An antibody Fv against an archaeal peptidylprolyl isomerase

The binder covered a patch of an archaeal peptidylprolyl isomerase where a helix and the loop following it lay beside an exposed strand. The effects described here came from computed structures and outcomes, not measurements, and real binding may differ.

The target sequence was: MYYRLFSKNRLIKVTDKVKVSHIFVKKYSEAEQILEELRHGADFNNLAKTHSLCTTRKDGGKLPEFSKGRMVKEFEDVAFKLNKGEISGVVKTKIGYHIIKREE

The starting Fv was: VH: QVQLVESGGGVVQPGRSLRLSCAASGFTSSTYAEHWVRQAPGKGLEWVAVMISRRGKTDYVDSVKGRFTISRDNSKNTLYLQMNRLRAEDTAVYYCARRVYQRNKRDDTDVLIPYLVWGQGTTVTVSS VL: DIQMTQSPSSLSASVGDRVTITCRASQGNSNYLGWYQQKPGKAPKRLIYAARNLESGVPSRFSGSGSGTEFTLTISSVQPEDFVTYYCLQNSYPRLTFGGGTKVEIK

Here is the predicted structure of the unmutated complex.
């Protein structure tokens, strides 16, 4: 994160942000089965529509762009480590298990 | 290990039809992003077509639209390219390719990194 | 559509030289870039996937770097078997986009 002076008294802040999709399931075994399909080239967004328990399923698992500090730590930490196009392993949170794809 | 094997190439006259096959082994999932790519003699690689999902969403390079049809038999795990009204400029080695992922460790977590698996190619020659 | 500009189209090198090949994308949106080697009469062989990851069994003299719009394949010390053609490939969903190729020739 860095600042650029636009005028002598104004700063323009460039904030690191990510855009991700996710699949949320309750069981670790379900998450691993989905991950195996993804390894073989299955479409992430179609799997989200089919399997995810989150309301984002209707949009293929897509989440709004977010900066650090906006999401649950376990999820956020993984999301920011992904390069564009990469997919996470199984991420455990208090509510279950997630698989995350970095879109942007 | 995933393997792709193309077949069905041959020598045909302009205006004729040919059907290429790409048999996949090493996985059983029915949901894939699969491509056809070709290389004319002495030329570079050209993307031809994709099947994006098991419901058969497709896209094609403009030069083959209306003539080529990509399809899939999930029970045989086989991708097809139906090539109708063949032209001399369709002469090429045809490859199938599938987008897959490699599961690697990164720090203490896993990550799936995208890449392509390719077949060895099948040759189509269109000549009079 | 995304265009890939690969340069140079050919180059000459001696055994042991460092060789660098560049691909530039018209839009900065892919770390899916792969590098492929193609020997005459053979199918393309994957060297690098997702810009930087060395394929299993590929010699360590090959490396990939770059992100955004500019990507580089480097051969740190060219060997006799490396005088062949190289392609970059951007796996932009839903299509694939190839660079025009670089023929590496013996000086």
């Amino acid at each position: 994160m860095y600042y650029r002076l636009f005028s002598k008294n104004r700063l323009i802040k460039v904030t690191d942000k990510v855009k991700v999709s996710h699949i949320f399931v309750k069981k670790y075994s379900e998450a691993e089965q989905i991950l195996e399909e993804l390894r073989h080239g299955a479409d992430f967004n179609n799997l989200a529509k089919t399997h995810s328990l989150c309301t984002t399923r209707k949009d293929g698992g897509k989440l709004p762009e977010f900066s650090k500090g906006r999401m649950v730590k376990e999820f956020e930490d993984v999301a920011f480590k992904l390069n564009k196009g990469e997919i996470s392993g199984v991420v455990k949170t208090k509510i279950g298990y997630h698989i995350i794809k970095r879109e942007e | 290990q995933v393997q792709l094997v193309e077949s069905g190439g041959g020598v045909v006259q302009p205006g004729r039809s040919l059907r290429l096959s790409c048999a996949a082994s090493g996985f059983t999932s029915s949901t894939y992003a699969e491509h056809w790519v070709r290389q004319a003699p002495g030329k570079g690689l050209e993307w031809v077509a994709v099947m994006i999902s098991r419901r058969g969403k497709t896209d094609y390079v403009d030069s083959v639209k209306g003539r080529f049809t990509i399809s899939r038999d999930n029970s045989k795990n086989t991708l097809y390219l139906q090539m109708n009204r063949l032209r001399a400029e369709d002469t090429a080695v045809y490859y199938c390719a599938r987008r897959v992922y490699q599961r690697n460790k990164r720090d203490d977590t896993d990550v799936l990194i995208p890449y392509l698996v390719w077949g060895q190619g099948t040759t189509v020659t269109v000549s009079s | 559509d995304i265009q890939m500009t690969q340069s140079p189209s050919s180059l000459s090198a001696s055994v042991g030289d460092r060789v660098t090949i560049t691909c530039r994308a018209s839009q900065g949106n892919s770390n899916y870039l792969g590098w492929y080697q193609q020997k005459p009469g053979k199918a393309p062989k994957r060297l690098i996937y997702a810009a930087r990851n060395l394929e299993s069994g590929v010699p360590s003299r090959f490396s990939g770097s770059g992100s955004g719009t500019e990507f580089t394949l480097t051969i740190s010390s060219v060997q006799p078997e490396d005088f062949v053609t190289y392609y970059c490939l951007q796996n932009s969903y839903p299509r694939l986009t190839f660079g025009g190729g670089t023929k590496v020739e013996i000086k």

H: and L: mark the binder's heavy and light chains, each numbered sequentially, and residues without a prefix are the target's. At the start, CDR-H3 supplied most of the interface, reaching from Glu32 and Arg39 on the helix to the stretch between Lys81 and Gly89.

The predicted verdict on histidine in place of L:Asn91 was improved binding. Neither side chain at this CDR-L3 position touched the target steadily. Elsewhere, H:Thr31 gained a hydrogen bond to the Gly41 backbone and H:Asp107 a salt bridge with Lys81, so the benefit was probably indirect. This variant became the running best.

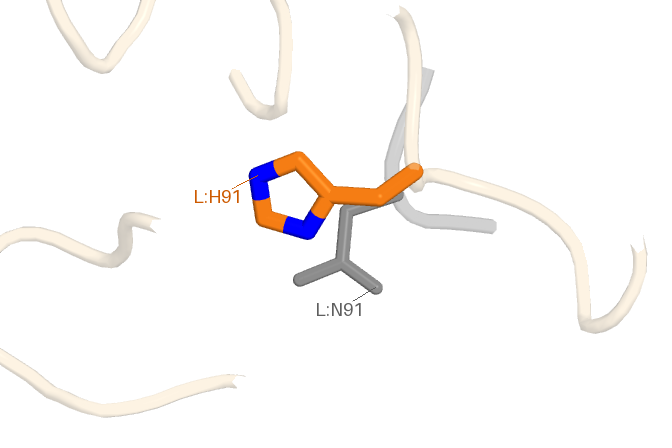
Histidine in place of L:Asn91 is shown with the old side chain gray and the new one orange, while target residues, otherwise blue, are too distant to appear. Here and below, any dashes link polar atoms that lie close in one sampled model; the text counts only contacts that most of the models share.

Lysine in place of H:Arg106 was predicted to be worse. The CDR-H3 arginine had both hydrogen-bonded to the Lys81 backbone and paired with Glu86. Lysine kept the charge but, perhaps for want of the branched guanidinium group, held neither contact. L:Tyr32 gained a hydrogen bond to the Gly85 backbone, but the substitution was dropped.

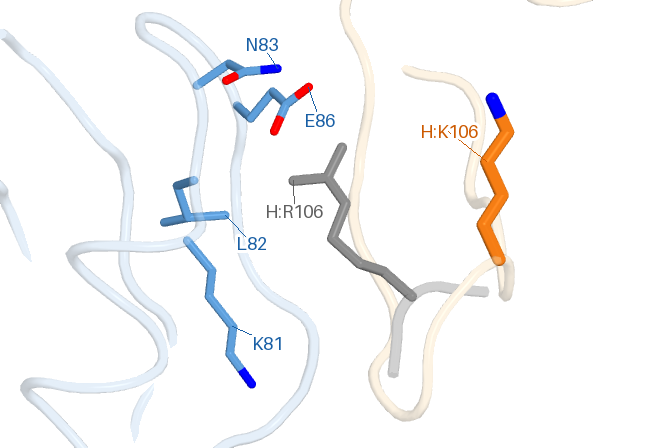
Lysine in place of H:Arg106 is shown with Lys81, Leu82, Asn83 and Glu86.

Against the running best, the computed outcome for glycine in place of H:Arg99 was a large loss. The arginine had only grazed Gly41, yet the variant had no reliable pose. Direct contacts did not explain this, though a flexible glycine near the base of CDR-H3 may have loosened the loop.

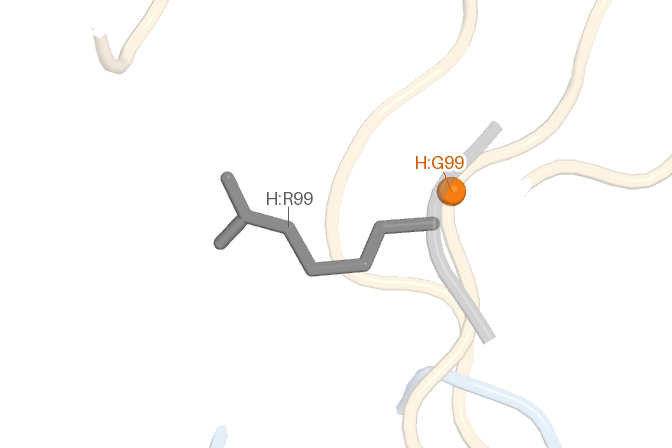
Glycine in place of H:Arg99 is overlaid on the earlier pose, with no target residue near enough to draw.

With lysine in place of H:Val100 and tyrosine in place of H:Ile113, modelled engagement of the target fell sharply. In CDR-H3, the valine had rested against His40 and the isoleucine had brushed Glu86. The variant could not be placed confidently, and either the added charge or the added bulk could have been responsible.

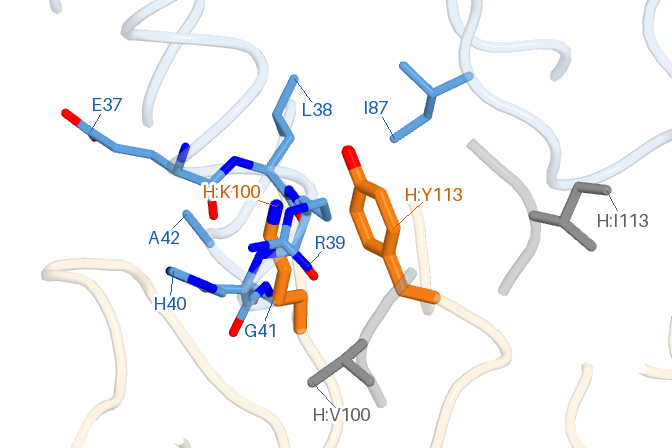
Lysine in place of H:Val100 and tyrosine in place of H:Ile113 are overlaid on the earlier pose near Arg39, His40 and Ile87.

Tyrosine in place of H:Arg103 and aspartate in place of H:Leu112, introduced together, shifted predicted binding very unfavorably. The arginine had paired with Glu32 and leaned on Leu35, while the leucine had nestled among Leu35, Leu38, Arg39 and Ile87. No convincing pose remained. Burying a carboxylate among those carbon chains would be costly, but losing the salt bridge could also have mattered.

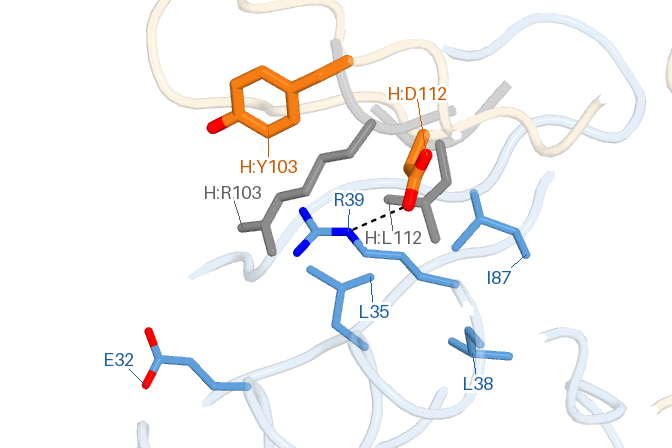
Tyrosine in place of H:Arg103 and aspartate in place of H:Leu112 are shown with Glu32, Leu35, Leu38, Arg39 and Ile87.

The computed verdict on methionine in place of H:Ser30 with leucine in place of H:Asp110 was greatly reduced binding. Where the CDR-H1 serine had skimmed the target, methionine made a backbone hydrogen bond with Asp43 and lay against Asn46. The CDR-H3 leucine kept the backbone bond to Gly89 and added packing there. However, H:Arg103 switched from Glu32 to Glu36, close to the like charge of Arg39, and the bonds from H:Thr31 to Gly41 and H:Asp107 to Lys81 disappeared. Those costs may have outweighed the local gains.

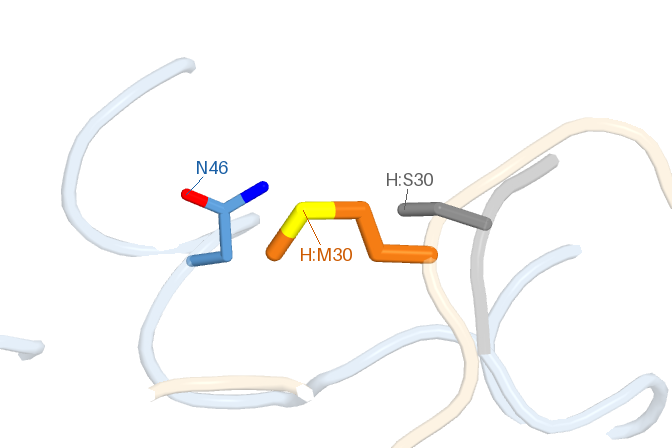
Methionine in place of H:Ser30 is shown with Asn46.

Tyrosine in place of H:Pro114 was predicted to be far worse. The proline had fitted against Gly85 and Glu86, and the variant found no dependable pose. Proline's compact ring and constrained backbone may both have suited this close approach of CDR-H3 to the strand.

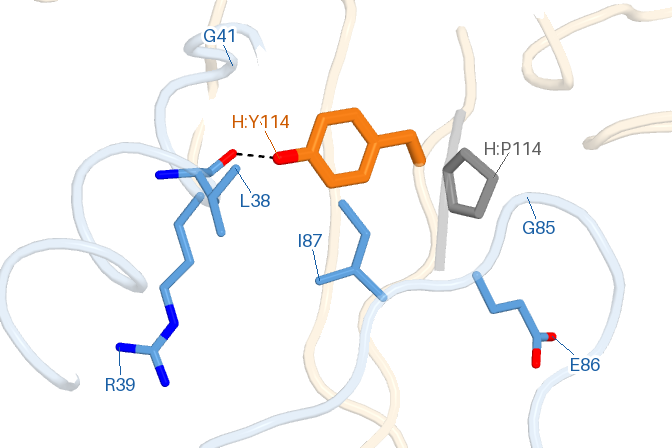
Tyrosine in place of H:Pro114 is shown with Arg39, Gly85, Glu86 and Ile87.

Relative to the running best, phenylalanine in place of H:Val100 brought a large predicted loss. Valine had packed against His40, whereas the phenylalanine variant could not be positioned reliably. Since the side chain stayed hydrophobic, limited room seemed the likely cause, which would also fit the earlier variant with lysine here.

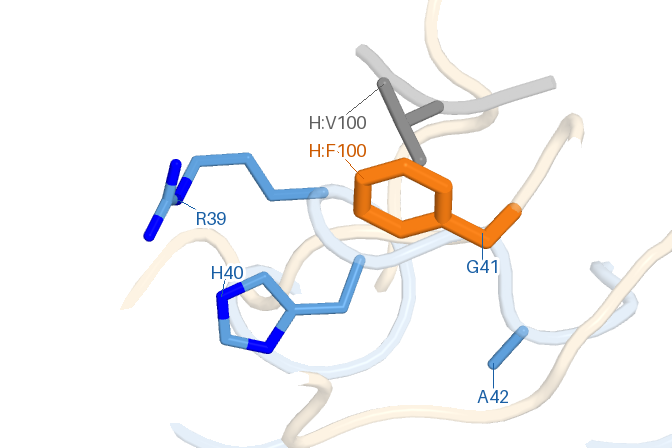
Phenylalanine in place of H:Val100 is overlaid on the earlier pose beside Arg39, His40, Gly41 and Ala42.

With threonine in place of L:Tyr32, modelled engagement was essentially unchanged. The CDR-L1 ring had covered Gly85, and the shorter threonine made no lasting contact. Neighboring L:Asn31 settled against Asn83, possibly compensating. The running best kept its tyrosine.

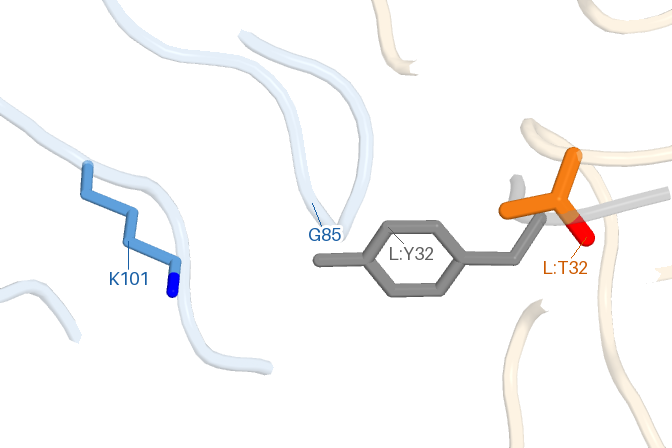
Threonine in place of L:Tyr32 is shown with Gly85 and Lys101.

Valine in place of H:Pro114 moved predicted binding steeply downward. Packing on Gly85 and Glu86 gave way to a glancing contact with Arg39, the pose shifted, and H:Thr31 and H:Asp107 lost their bonds to the target. That a small replacement also fared badly suggested that proline's geometry mattered beyond its size.

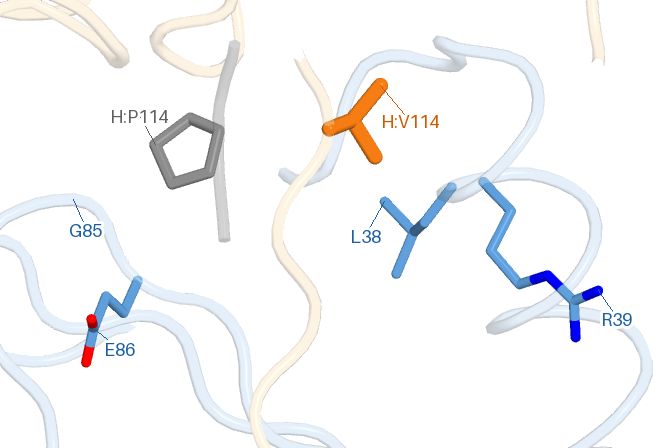
Valine in place of H:Pro114 is shown with Leu38, Arg39, Gly85 and Glu86.

The predicted verdict on lysine in place of H:Tyr32 with valine in place of H:Tyr101 was much weaker binding. The CDR-H1 tyrosine had lightly touched Gly41 and Asp43, while H:Tyr101 had made a backbone hydrogen bond with Arg39 and lain across Arg39 and Ile87. No trustworthy pose emerged. Valine may have been too short to span helix and strand, although its effect could not be separated from the lysine's.

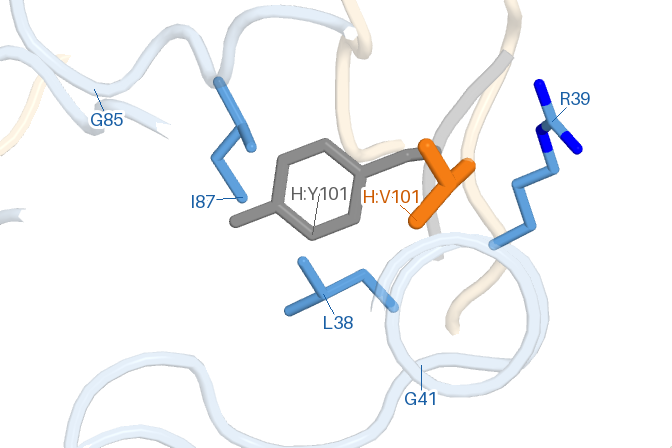
Valine in place of H:Tyr101 is shown with Leu38, Arg39 and Ile87.

For lysine in place of H:Arg106 with glycine in place of H:Thr109, the prediction was little difference. Lysine again gave up Lys81 and Glu86, and glycine lost the threonine's packing on Val78 and hydrogen bond to the Val90 backbone. H:Asp107 also let go of Lys81, while L:Tyr32 again bonded to Gly85. The contacts did not explain why this pair fared better than the lysine alone, and neither substitution was kept.

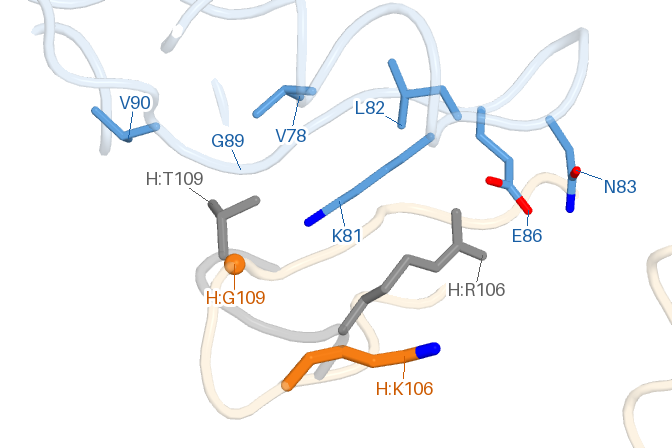
Lysine in place of H:Arg106 and glycine in place of H:Thr109 are shown with Val78, Lys81, Glu86 and Val90.

The computed outcome for proline in place of H:Leu112 was a large loss against the running best. Besides filling the space between helix and strand, leucine had made a backbone hydrogen bond with Ile87. Proline, shorter and lacking an amide hydrogen, plausibly compromised both roles, and the binder's placement became uncertain.

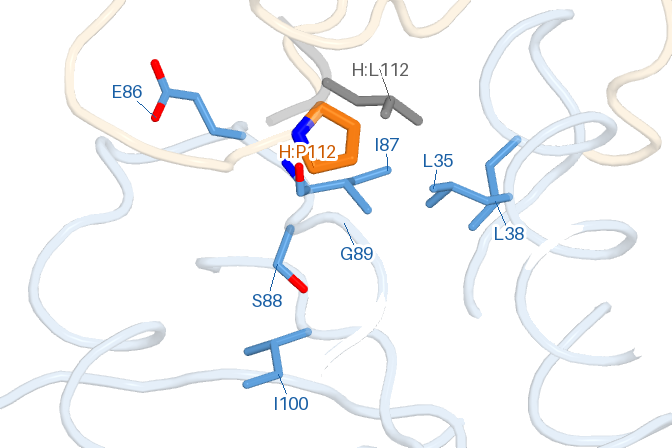
Proline in place of H:Leu112 is overlaid on the earlier pose near Leu35, Leu38 and Ile87.

With leucine in place of H:Ile52 and lysine in place of L:Ser92, modelled engagement improved. The CDR-H2 position had no stable target contact before or after. In CDR-L3, lysine formed a salt bridge with Glu104 where serine had held nothing steadily. H:Ser53 gained a hydrogen bond to Asp43 and H:Ile113 packed against Glu86, while the H:Thr31 and H:Asp107 bonds were lost. Either the new charge pair or an adjustment of CDR-H2 could have helped, and both substitutions entered the running best.

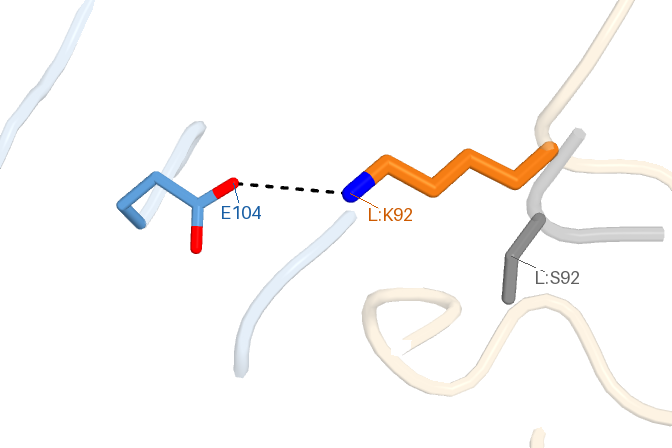
Lysine in place of L:Ser92 is shown with Glu104.

Proline in place of H:Leu112, now set in the updated running best, shifted predicted binding very unfavorably. Leucine had retained its packing and its backbone bond to Ile87, and without it there was again no reliable pose. The contacts gained elsewhere apparently could not compensate.

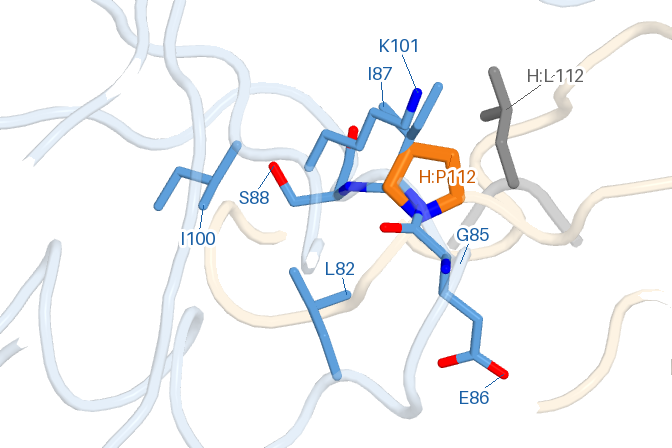
Proline in place of H:Leu112 is overlaid on the earlier pose beside Glu86, Ile87 and Ser88.

The computed verdict on aspartate in place of H:Tyr101 was greatly reduced binding. Aspartate touched Arg39 but lost the backbone bond to it and the packing on Ile87. In the shifted pose, H:Tyr32 and H:Arg54 met His40, and H:Arg54 paired with Glu37, while H:Val2, H:Ser29 and H:Ser30 lost their contacts with His40, Glu37 and Asp43, respectively. This position seemed to need a broad ring more than a charge complementary to Arg39.

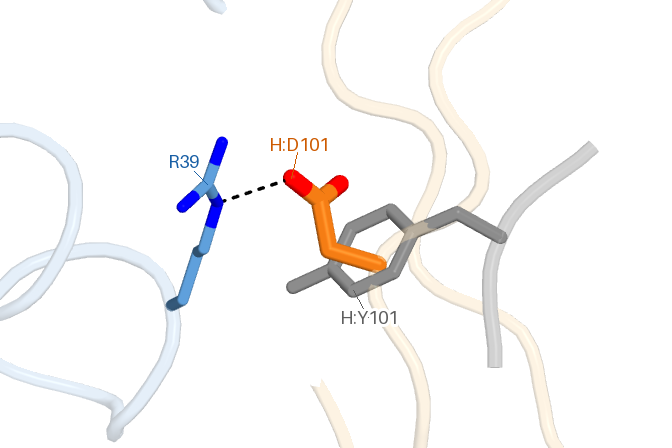
Aspartate in place of H:Tyr101 is shown near Arg39, with the old binder overlaid on the new pose.

Leucine in place of H:Tyr101 with glutamate in place of H:Ile113 was predicted to be far worse. The tyrosine had engaged Arg39 and Ile87, and the isoleucine Glu86, but the variant had no credible pose. Leucine may have been a poor substitute for the flat ring, or Glu86 may have repelled the glutamate.

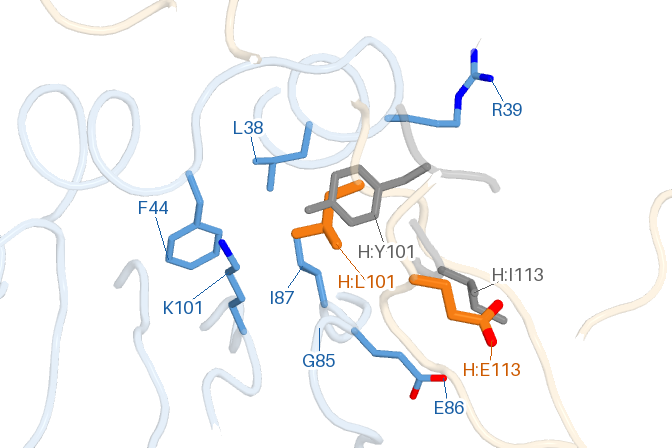
Leucine in place of H:Tyr101 and glutamate in place of H:Ile113 are overlaid on the earlier pose near Arg39, Glu86 and Ile87.

The best design overall carried histidine in place of L:Asn91, leucine in place of H:Ile52 and lysine in place of L:Ser92, and was predicted to bind far better than the start, with a confidently modelled interface.

Its sequence was: VH: QVQLVESGGGVVQPGRSLRLSCAASGFTSSTYAEHWVRQAPGKGLEWVAVMLSRRGKTDYVDSVKGRFTISRDNSKNTLYLQMNRLRAEDTAVYYCARRVYQRNKRDDTDVLIPYLVWGQGTTVTVSS VL: DIQMTQSPSSLSASVGDRVTITCRASQGNSNYLGWYQQKPGKAPKRLIYAARNLESGVPSRFSGSGSGTEFTLTISSVQPEDFVTYYCLQHKYPRLTFGGGTKVEIK

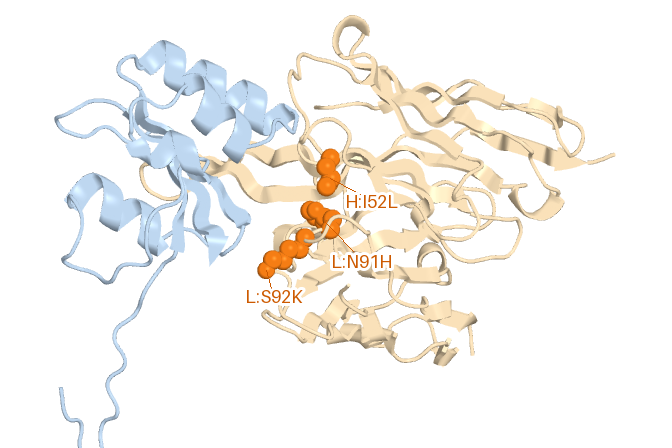
The final complex is shown with the target pale blue, the binder pale orange and the substituted side chains as orange spheres.

The predictions favored a CDR-H3 fastened by backbone hydrogen bonds from H:Tyr101 to Arg39, H:Asp110 to Gly89 and H:Leu112 to Ile87. The preferred side chains were hydrophobic H:Leu112 between helix and strand, aromatic H:Tyr101 over Ile87, small H:Val100 against His40 and rigid H:Pro114 against Gly85. Around that core, basic H:Arg103, H:Arg106 and L:Lys92 met Glu32, Glu86 and Glu104, although H:Arg106 was dispensable alongside glycine in place of H:Thr109. The predictions argued against adding charge or bulk to the core, against proline in place of H:Leu112 and against glycine in place of H:Arg99. The predicted gains came from leaving CDR-H3 intact and adjusting the loops around it.